Side-chain replacements in a minibinder against HxsD

The target was the His-Xaa-Ser system protein HxsD from Pseudomonas.

Target sequence: MSHEYRLVFPNILTARCLMSALRVSEYCVRADQEFVYLKDCVSKTEANYDARLSYDDQNSLWLEVNLRSLALYDLVRTALDNEPYKCLSDGEINEEVALSEAFQLRNLHIPGQEI

Starting binder sequence: NHNEKEREKMIIIIAMTIVIIRLTRRLTEAQERLKKGEVTEESGLATIARLHRLLALLHTYLMETINAN

Here is the predicted structure of the unmutated complex.
């Protein structure tokens, strides 16, 4: 089951920068004017994509995540380049969550996570 | 209308330019780390090659956007 989040930015340029960086990334399997589709290269699912980003408002994006992926989390976090943002859970709770939670990541017990 | 399309095109061009600048900075940092021996030669050259490829793709996309009507 996929989970949807809203990424909210201070301005339209931040959203456009993120989409431009993701579009050319090695994880991008499809992109058009509205969507960027990402697939983790080690994904074991038959799905055509593991995450998808799309425009929502002038300064917000929808993020759909279909499964846990450290690689896609690192991709998006790096592409944000320390720019401010909020990640909002879509649903009745409607609360701010960490970007890592959107990619279904928890505190890992294995030391030496890649950089 | 035409003015809204030109403004959107300008925003996309500016955003792509910002990403190019950011990737160029990361390329310079990767080159310095390799030069200082902070990474293995194999790892450092792979990172540099990847950044060059991403910059080339983004530059191509930028030129396509500039030339679109």
């Amino acid at each position: 089951m996929s989970h949807e989040y809203r990424l909210v930015f201070p301005n339209i340029l931040t959203a456009r920068c993120l989409m431009s960086a993701l579009r050319v990334s090695e994880y991008c399997v499809r992109a058009d004017q509205e969507f960027v589709y990402l697939k983790d290269c080690v994904s074991k699912t038959e799905a055509n994509y593991d995450a998808r980003l799309s425009y929502d408002d002038q300064n917000s994006l929808w993020l759909e995540v279909n499964l846990r992926s450290l690689a896609l989390y690192d991709l998006v976090r790096t592409a944000l380049d320390n720019e401010p943002y909020k990640c909002l859970s879509d649903g009745e709770i409607n609360e701010e969550v960490a970007l890592s939670e959107a990619f279904q990541l928890r505190n890992l017990h294995i030391p030496g996570q890649e950089i | 209308n035409h003015n809204e399309k030109e403004r959107e095109k300008m925003i996309i061009i500016i955003a792509m330019t910002i990403v190019i600048i950011r990737l160029t900075r990361r390329l310079t940092e990767a080159q310095e780390r390799l030069k200082k021996g902070e990474v293995t030669e194999e790892s450092g050259l792979a990172t540099i090659a990847r950044l060059h490829r991403l910059l080339a793709l983004l530059h191509t996309y930028l030129m396509e956007t500039i030339n679109a009507n």

All structures and changes in binding described here came from computation, not from measurement.

In step 1, replacing arginine 53 with isoleucine in the binder's second helix left computed binding about the same. Arg53 had formed a salt bridge with target Glu26, whereas isoleucine found no lasting partner, suggesting that this bridge contributed little. The starting design remained the current lead.

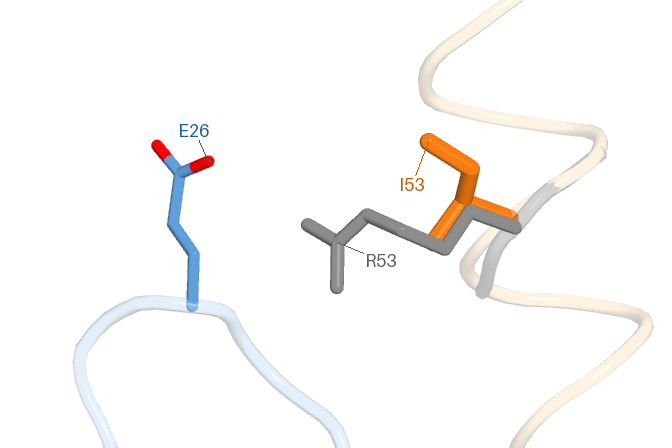
Binder arginine 53 (gray) to isoleucine (orange), with target Glu26 (blue). These views use one predicted model apiece and draw its polar contacts as dashes; some don't hold up in repeat predictions, and the text doesn't count them.

Step 2 changed arginine 26 to phenylalanine in the first helix, and computed binding went down sharply. Arg26 had rested against target Thr78, hydrogen-bonded to its backbone and paired with the negative charge of Asp81. Phenylalanine can supply neither polar interaction, which may explain why the variant had no reliable placement.

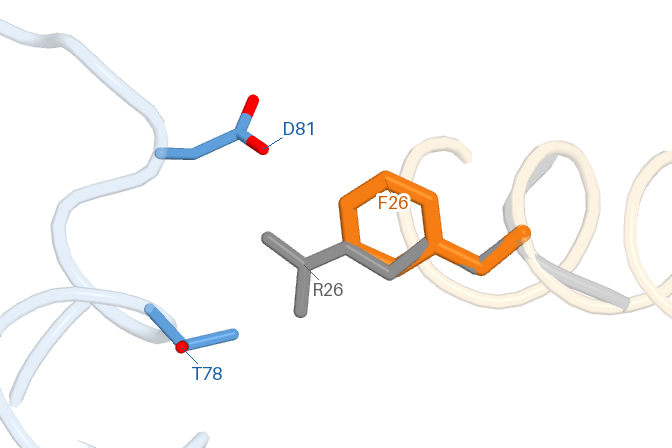
Arginine 26 to phenylalanine, overlaid on the earlier pose, with target Thr78 and Asp81.

With tyrosine 61 changed to threonine in step 3, computed binding went down. The second-helix ring had lain against target Arg23, a contact probably beyond the reach of the short threonine. The resulting complex was uncertain, and tyrosine was kept.

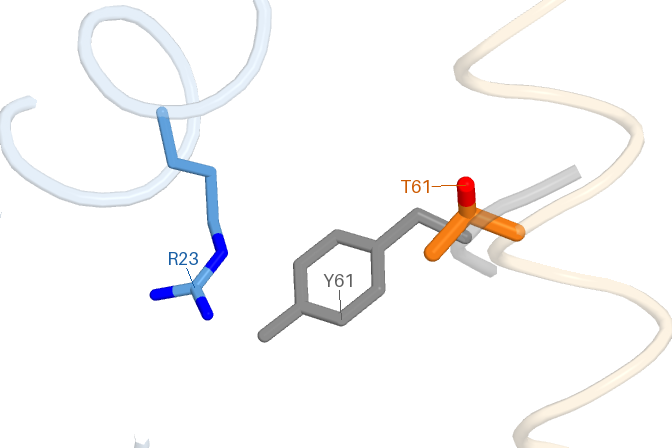
Tyrosine 61 to threonine, beside target Arg23.

Step 4, isoleucine 12 to leucine in the first helix, lowered computed binding. Ile12 had leaned on target Arg16, and the variant could not be positioned with confidence. The two side chains differ only in branching, and the contacts did not explain the loss.

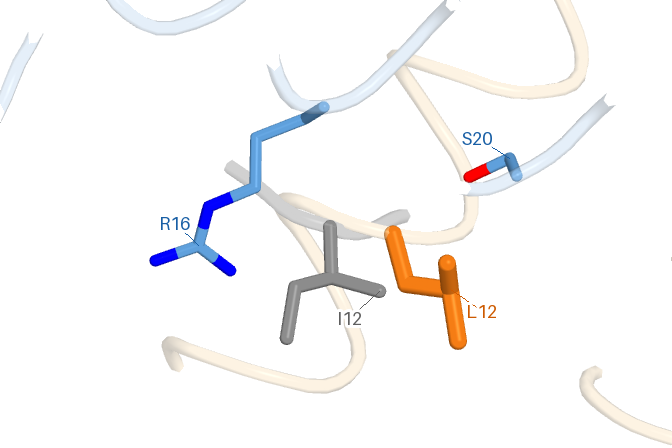
Isoleucine 12 to leucine, with target Arg16 and Ser20.

Step 5 changed leucine 54 to tyrosine in the second helix, and computed binding went up. Leucine had contacted target Ser25, while the larger ring covered both Val24 and Ser25, where a target helix gives way to a loop. The added Val24 contact may have helped, and this variant became the current lead.

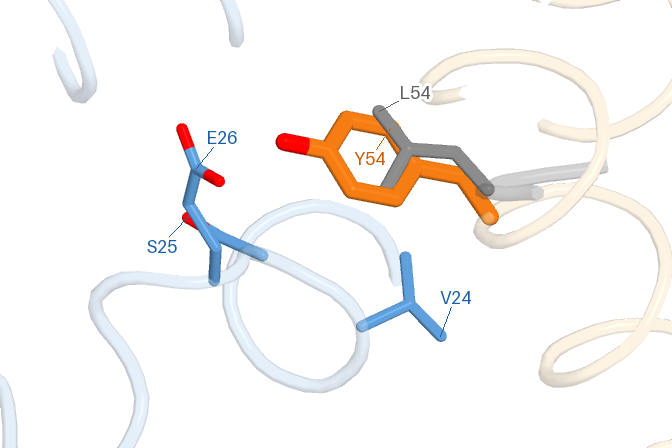
Leucine 54 to tyrosine, with target Val24, Ser25 and Glu26.

After leucine 57 was changed to arginine in step 6, computed binding hardly moved. This second-helix position stayed against target Val24 and gained a hydrogen bond to its backbone, while binder Tyr54 gained one to the backbone of target Glu26. The new bonds may only have repaid the cost of taking polar groups out of water. The replacement was not adopted at this step.

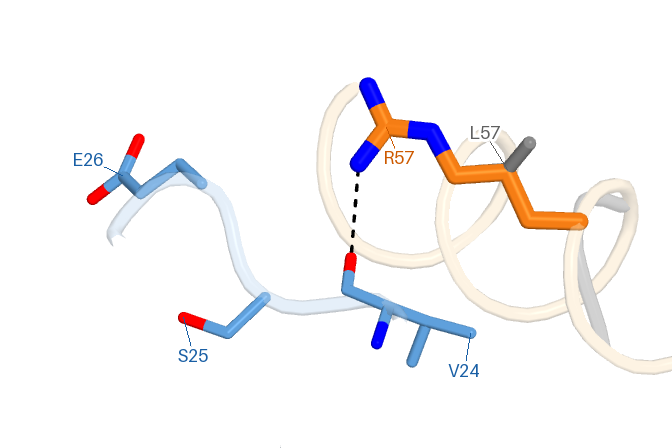
Leucine 57 to arginine, with target Val24, Ser25 and Glu26.

Step 7 combined glutamate 8 to aspartate, isoleucine 11 to tryptophan, isoleucine 12 to glutamate and arginine 50 to lysine; computed binding went down. In the first helix, position 8 lost its salt bridge to target Arg16, and position 11 exchanged packing against target Ile12 for a glancing contact with Arg16. Position 12 left Arg16 for a hydrogen bond to target Ser20 and a salt bridge to Arg23. In the second helix, Lys50 paired with target Asp74.

The binder also shifted, breaking the bridge between its Arg22 and target Asp81 and bringing its Arg26 near the like charge of target Arg77. These costs plausibly outweighed the new pairings, although no single replacement could be blamed.

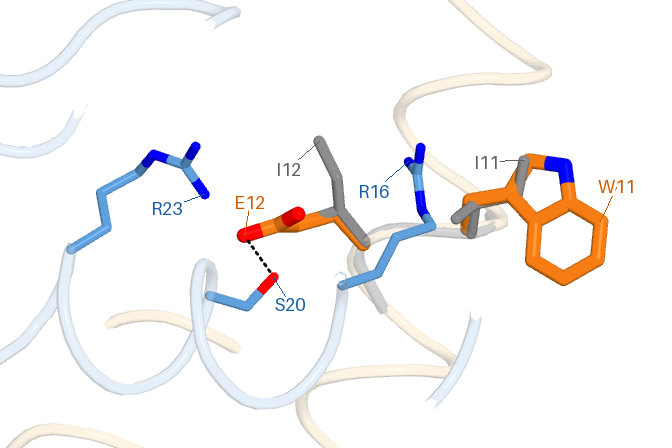
Isoleucine 11 to tryptophan and isoleucine 12 to glutamate, with the old binder overlaid on the new pose beside target Arg16, Ser20 and Arg23.

Changing alanine 15 to methionine in step 8 sent computed binding far down. The small first-helix methyl group had fitted against target Arg16 and Cys17. Methionine gave no dependable model of the complex, probably because the helices approached too closely here for a long side chain.

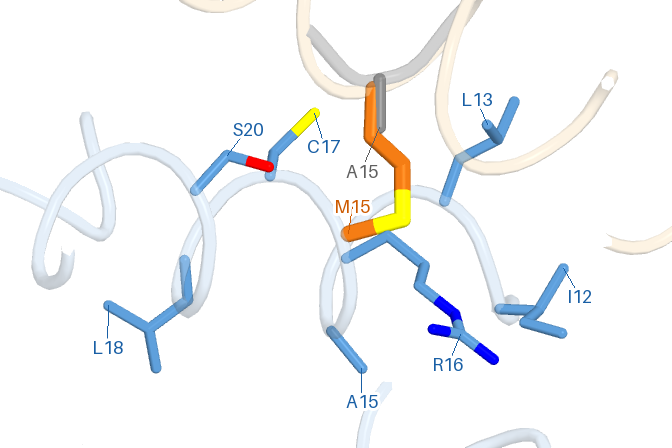
Alanine 15 to methionine, overlaid on the earlier pose, with target residues including Leu13, Arg16 and Cys17.

Step 9 took arginine 22 to asparagine, and computed binding fell steeply. From the first helix, Arg22 had bridged to both Asp81 and Glu83 in a target loop. Asparagine is shorter and uncharged, and the likely loss of both bridges would account for the variant's poorly defined position.

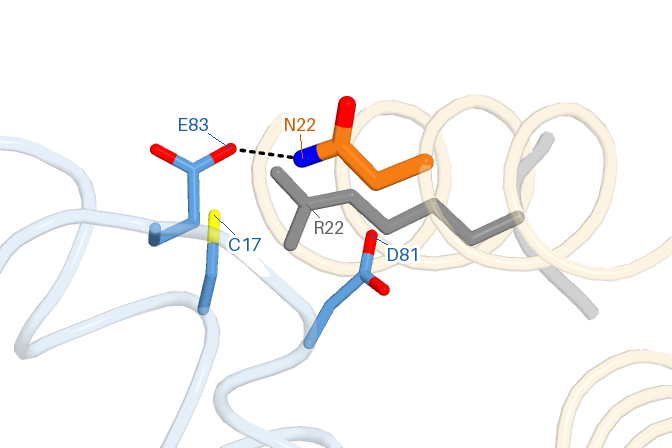
Arginine 22 to asparagine, with target Cys17, Asp81 and Glu83.

In step 10, isoleucine 14 to leucine, valine 19 to proline, arginine 25 to lysine and arginine 50 to methionine together drove computed binding far down. Binder Ile14 had contacted target Leu13, Val19 had met Cys17 and Ala21, Arg25 had paired with Asp81, and Arg50 had grazed Glu26. No clear arrangement emerged for the variant. Proline within the first helix was a plausible cause, since it interrupts backbone hydrogen bonding, but its effect was not isolated.

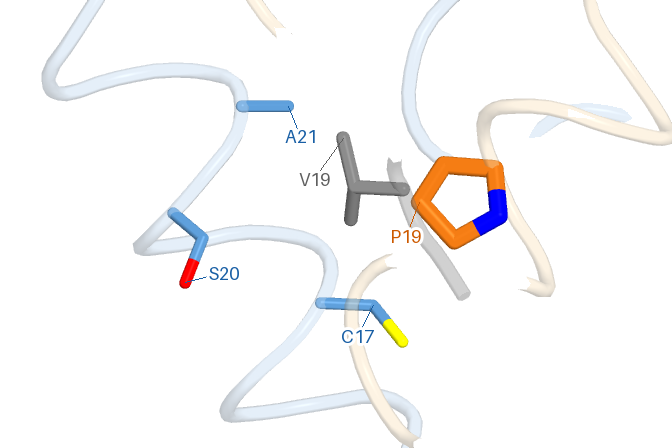
Valine 19 to proline, with target Cys17, Ser20 and Ala21.

When step 11 changed isoleucine 18 to methionine, computed binding went down by a wide margin. Ile18, in the first helix, had sat against target Cys17, whereas the variant's placement was doubtful. Both residues are hydrophobic, so the compact, branched shape appeared to matter.

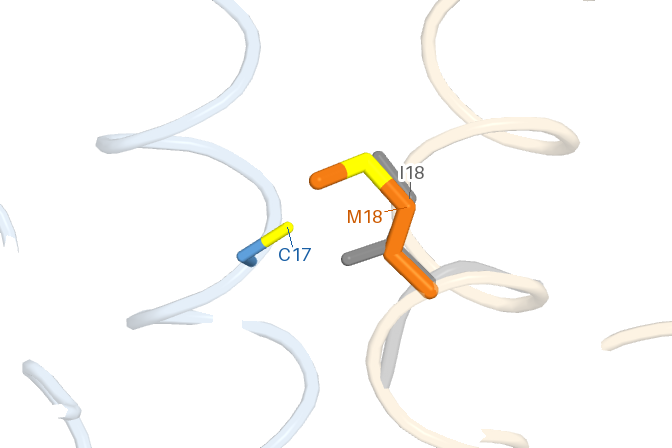
Isoleucine 18 to methionine, beside target Cys17.

Step 12 brought together glutamate 8 to arginine, arginines 25 and 26 to asparagine, and tyrosine 54 to tryptophan. Computed binding dropped sharply, and no trustworthy complex was obtained. The charge that had paired with target Arg16 was reversed, two partners of target Asp81 were removed, and the ring beside target Val24 and Ser25 was enlarged. Poorer charge matching was a likely factor, but could not be separated from the added bulk.

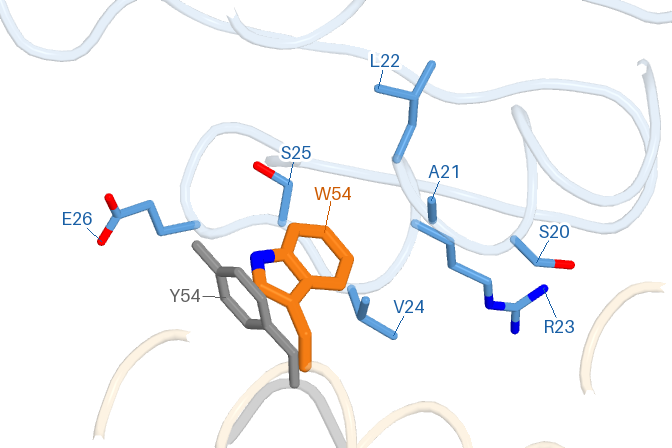
Tyrosine 54 to tryptophan, overlaid on the earlier pose, with target Ser20 through Glu26.

Step 13, arginine 22 to glutamine, brought computed binding far down and left the binder's position unresolved. Glutamine reaches farther than asparagine but is equally neutral. The two results suggested that target Asp81 and Glu83 called for a long, positively charged partner.

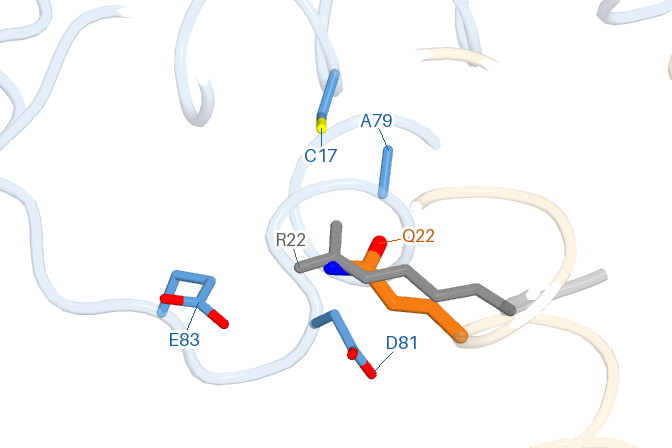
Arginine 22 to glutamine, with target Cys17, Ala79, Asp81 and Glu83.

Step 14 changed tyrosine 54 to glutamate, and computed binding went up sharply. Glutamate kept the contact with target Val24 but lost that with Ser25, so the contacts did not explain the gain. An aromatic ring was evidently unnecessary here, and the Glu54 variant became the current lead.

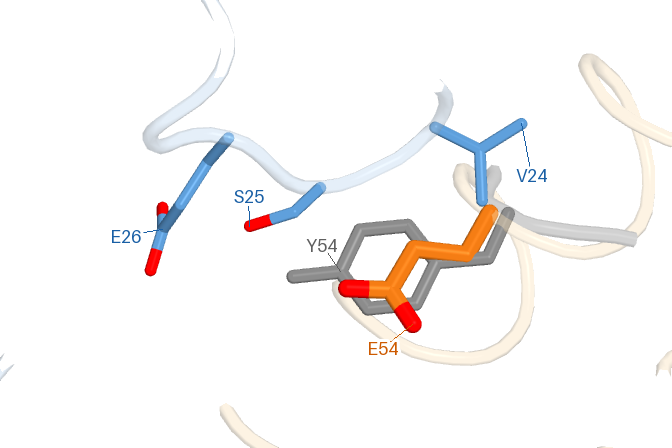
Tyrosine 54 to glutamate, with target Val24, Ser25 and Glu26.

With methionine 16 changed to isoleucine in step 15, computed binding held about level. Both side chains only brushed target Ser20, consistent with a peripheral position on the first helix. Binder Leu58 and Tyr61 gained contact with Ser20, while Tyr61 lost contact with target Val24. The current lead was unchanged.

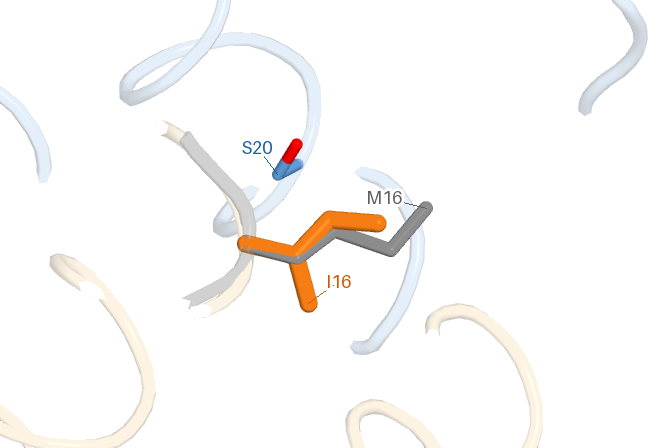
Methionine 16 to isoleucine, beside target Ser20.

Step 16 combined alanine 15 to tryptophan, arginines 22 and 26 to tyrosine, and arginine 50 to aspartate, and computed binding went far down. The set put bulk against target Arg16 and Cys17, removed charges paired with Asp81 and Glu83, and placed an acid near Glu26. Any of these could have contributed to the lack of a well-defined complex.

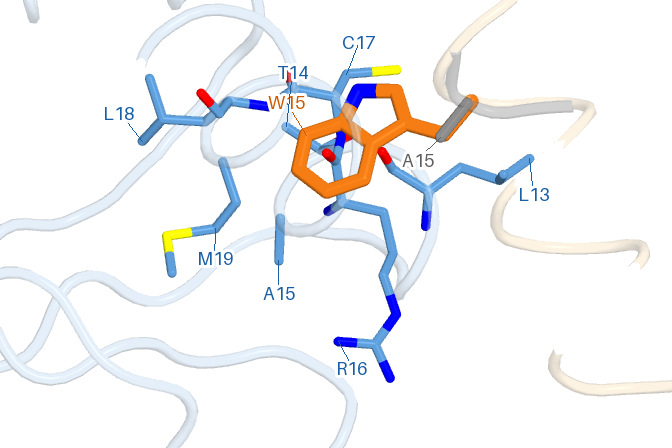
Alanine 15 to tryptophan, overlaid on the earlier pose, with target Leu13 through Met19.

In step 17, leucine 58 to phenylalanine produced a large fall in computed binding. Leucine had contacted target Val24 from the second helix; the ring reached Ser20 and Ala21 as well, but binder Tyr61 lost its contact with Val24. Despite touching more of the target, the larger residue may have disturbed the fit of the helix.

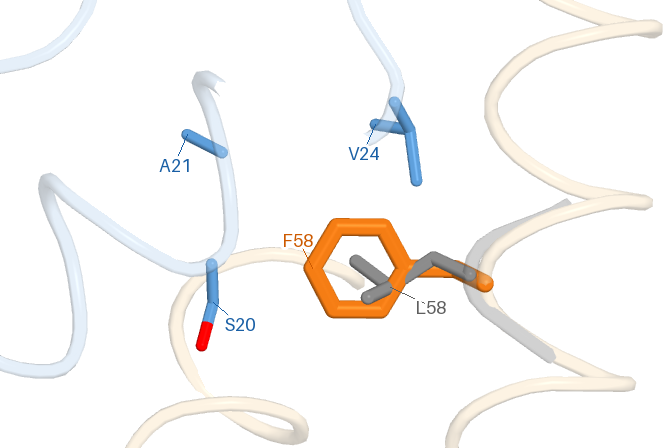
Leucine 58 to phenylalanine, with target Ser20, Ala21 and Val24.

Step 18 combined isoleucine 12 to leucine, methionine 16 to isoleucine, leucine 57 to arginine and leucine 58 to alanine, and computed binding went up. Leu12 and Ile16 touched the target only lightly. Arg57 and Ala58 both lay against target Val24, and Arg57 hydrogen-bonded to the backbone of Arg23, Val24 and Ser25, at a helix end where free carbonyls suit arginine. Binder Ile18 gained contact with target Leu13, as did Val19 with Ser20, while binder Glu54 moved from Val24 to Ser25.

Alanine may have allowed a closer approach. However, it was never tested alone, and the other replacements had been neutral or unfavorable singly, so the gain could be assigned only to the combination. All four were carried forward.

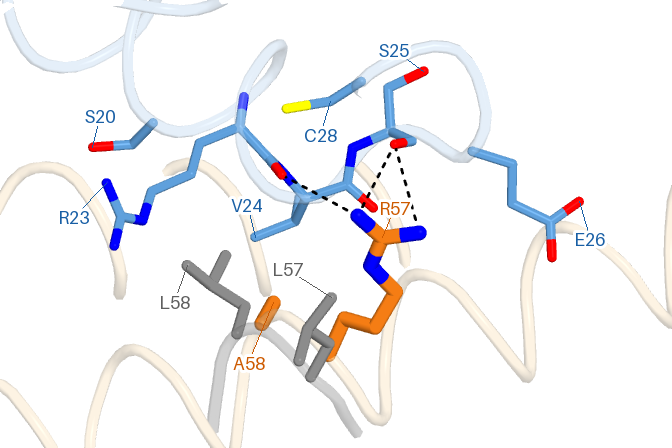
Leucine 57 to arginine and leucine 58 to alanine, with target residues including Arg23, Val24 and Ser25.

This variant was the best overall, with a confidently modelled interface and computed binding far above that of the start. It differed from the start by carrying Leu12, Ile16, Glu54, Arg57 and Ala58.

Final binder sequence: NHNEKEREKMILIIAITIVIIRLTRRLTEAQERLKKGEVTEESGLATIARLHRELARAHTYLMETINAN

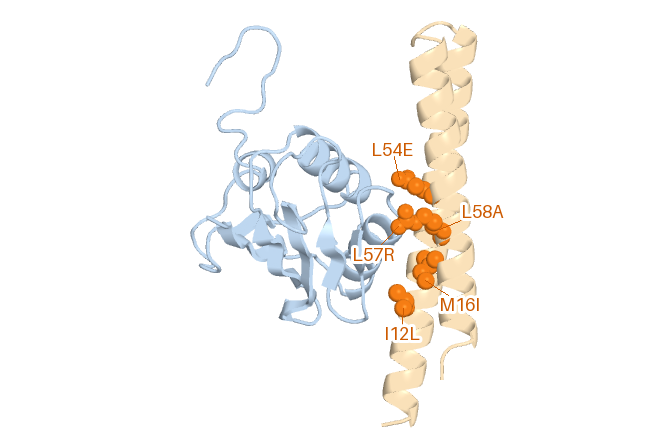
The final complex, with the target pale blue, the binder pale orange and side chains differing from the start as orange spheres.

Overall, the predictions favored a first helix that presented closely fitting hydrophobic residues (Ile14, a small Ala15, a branched Ile18 and Val19) to target Leu13, Cys17 and Ala21, followed by arginines at 22, 25 and 26 facing the acidic loop bearing Asp81 and Glu83. On the second helix, which met target Ser20 through Glu26, they favored glutamate at 54, tyrosine at 61 and, within the combination tested, a backbone-binding arginine at 57 beside a small residue at 58. Binder positions 16 and 53 tolerated isoleucine. The predictions argued against bulk at 15 or 58, methionine at 18, loss of arginine at 22 or 26 and, less directly, proline within the first helix.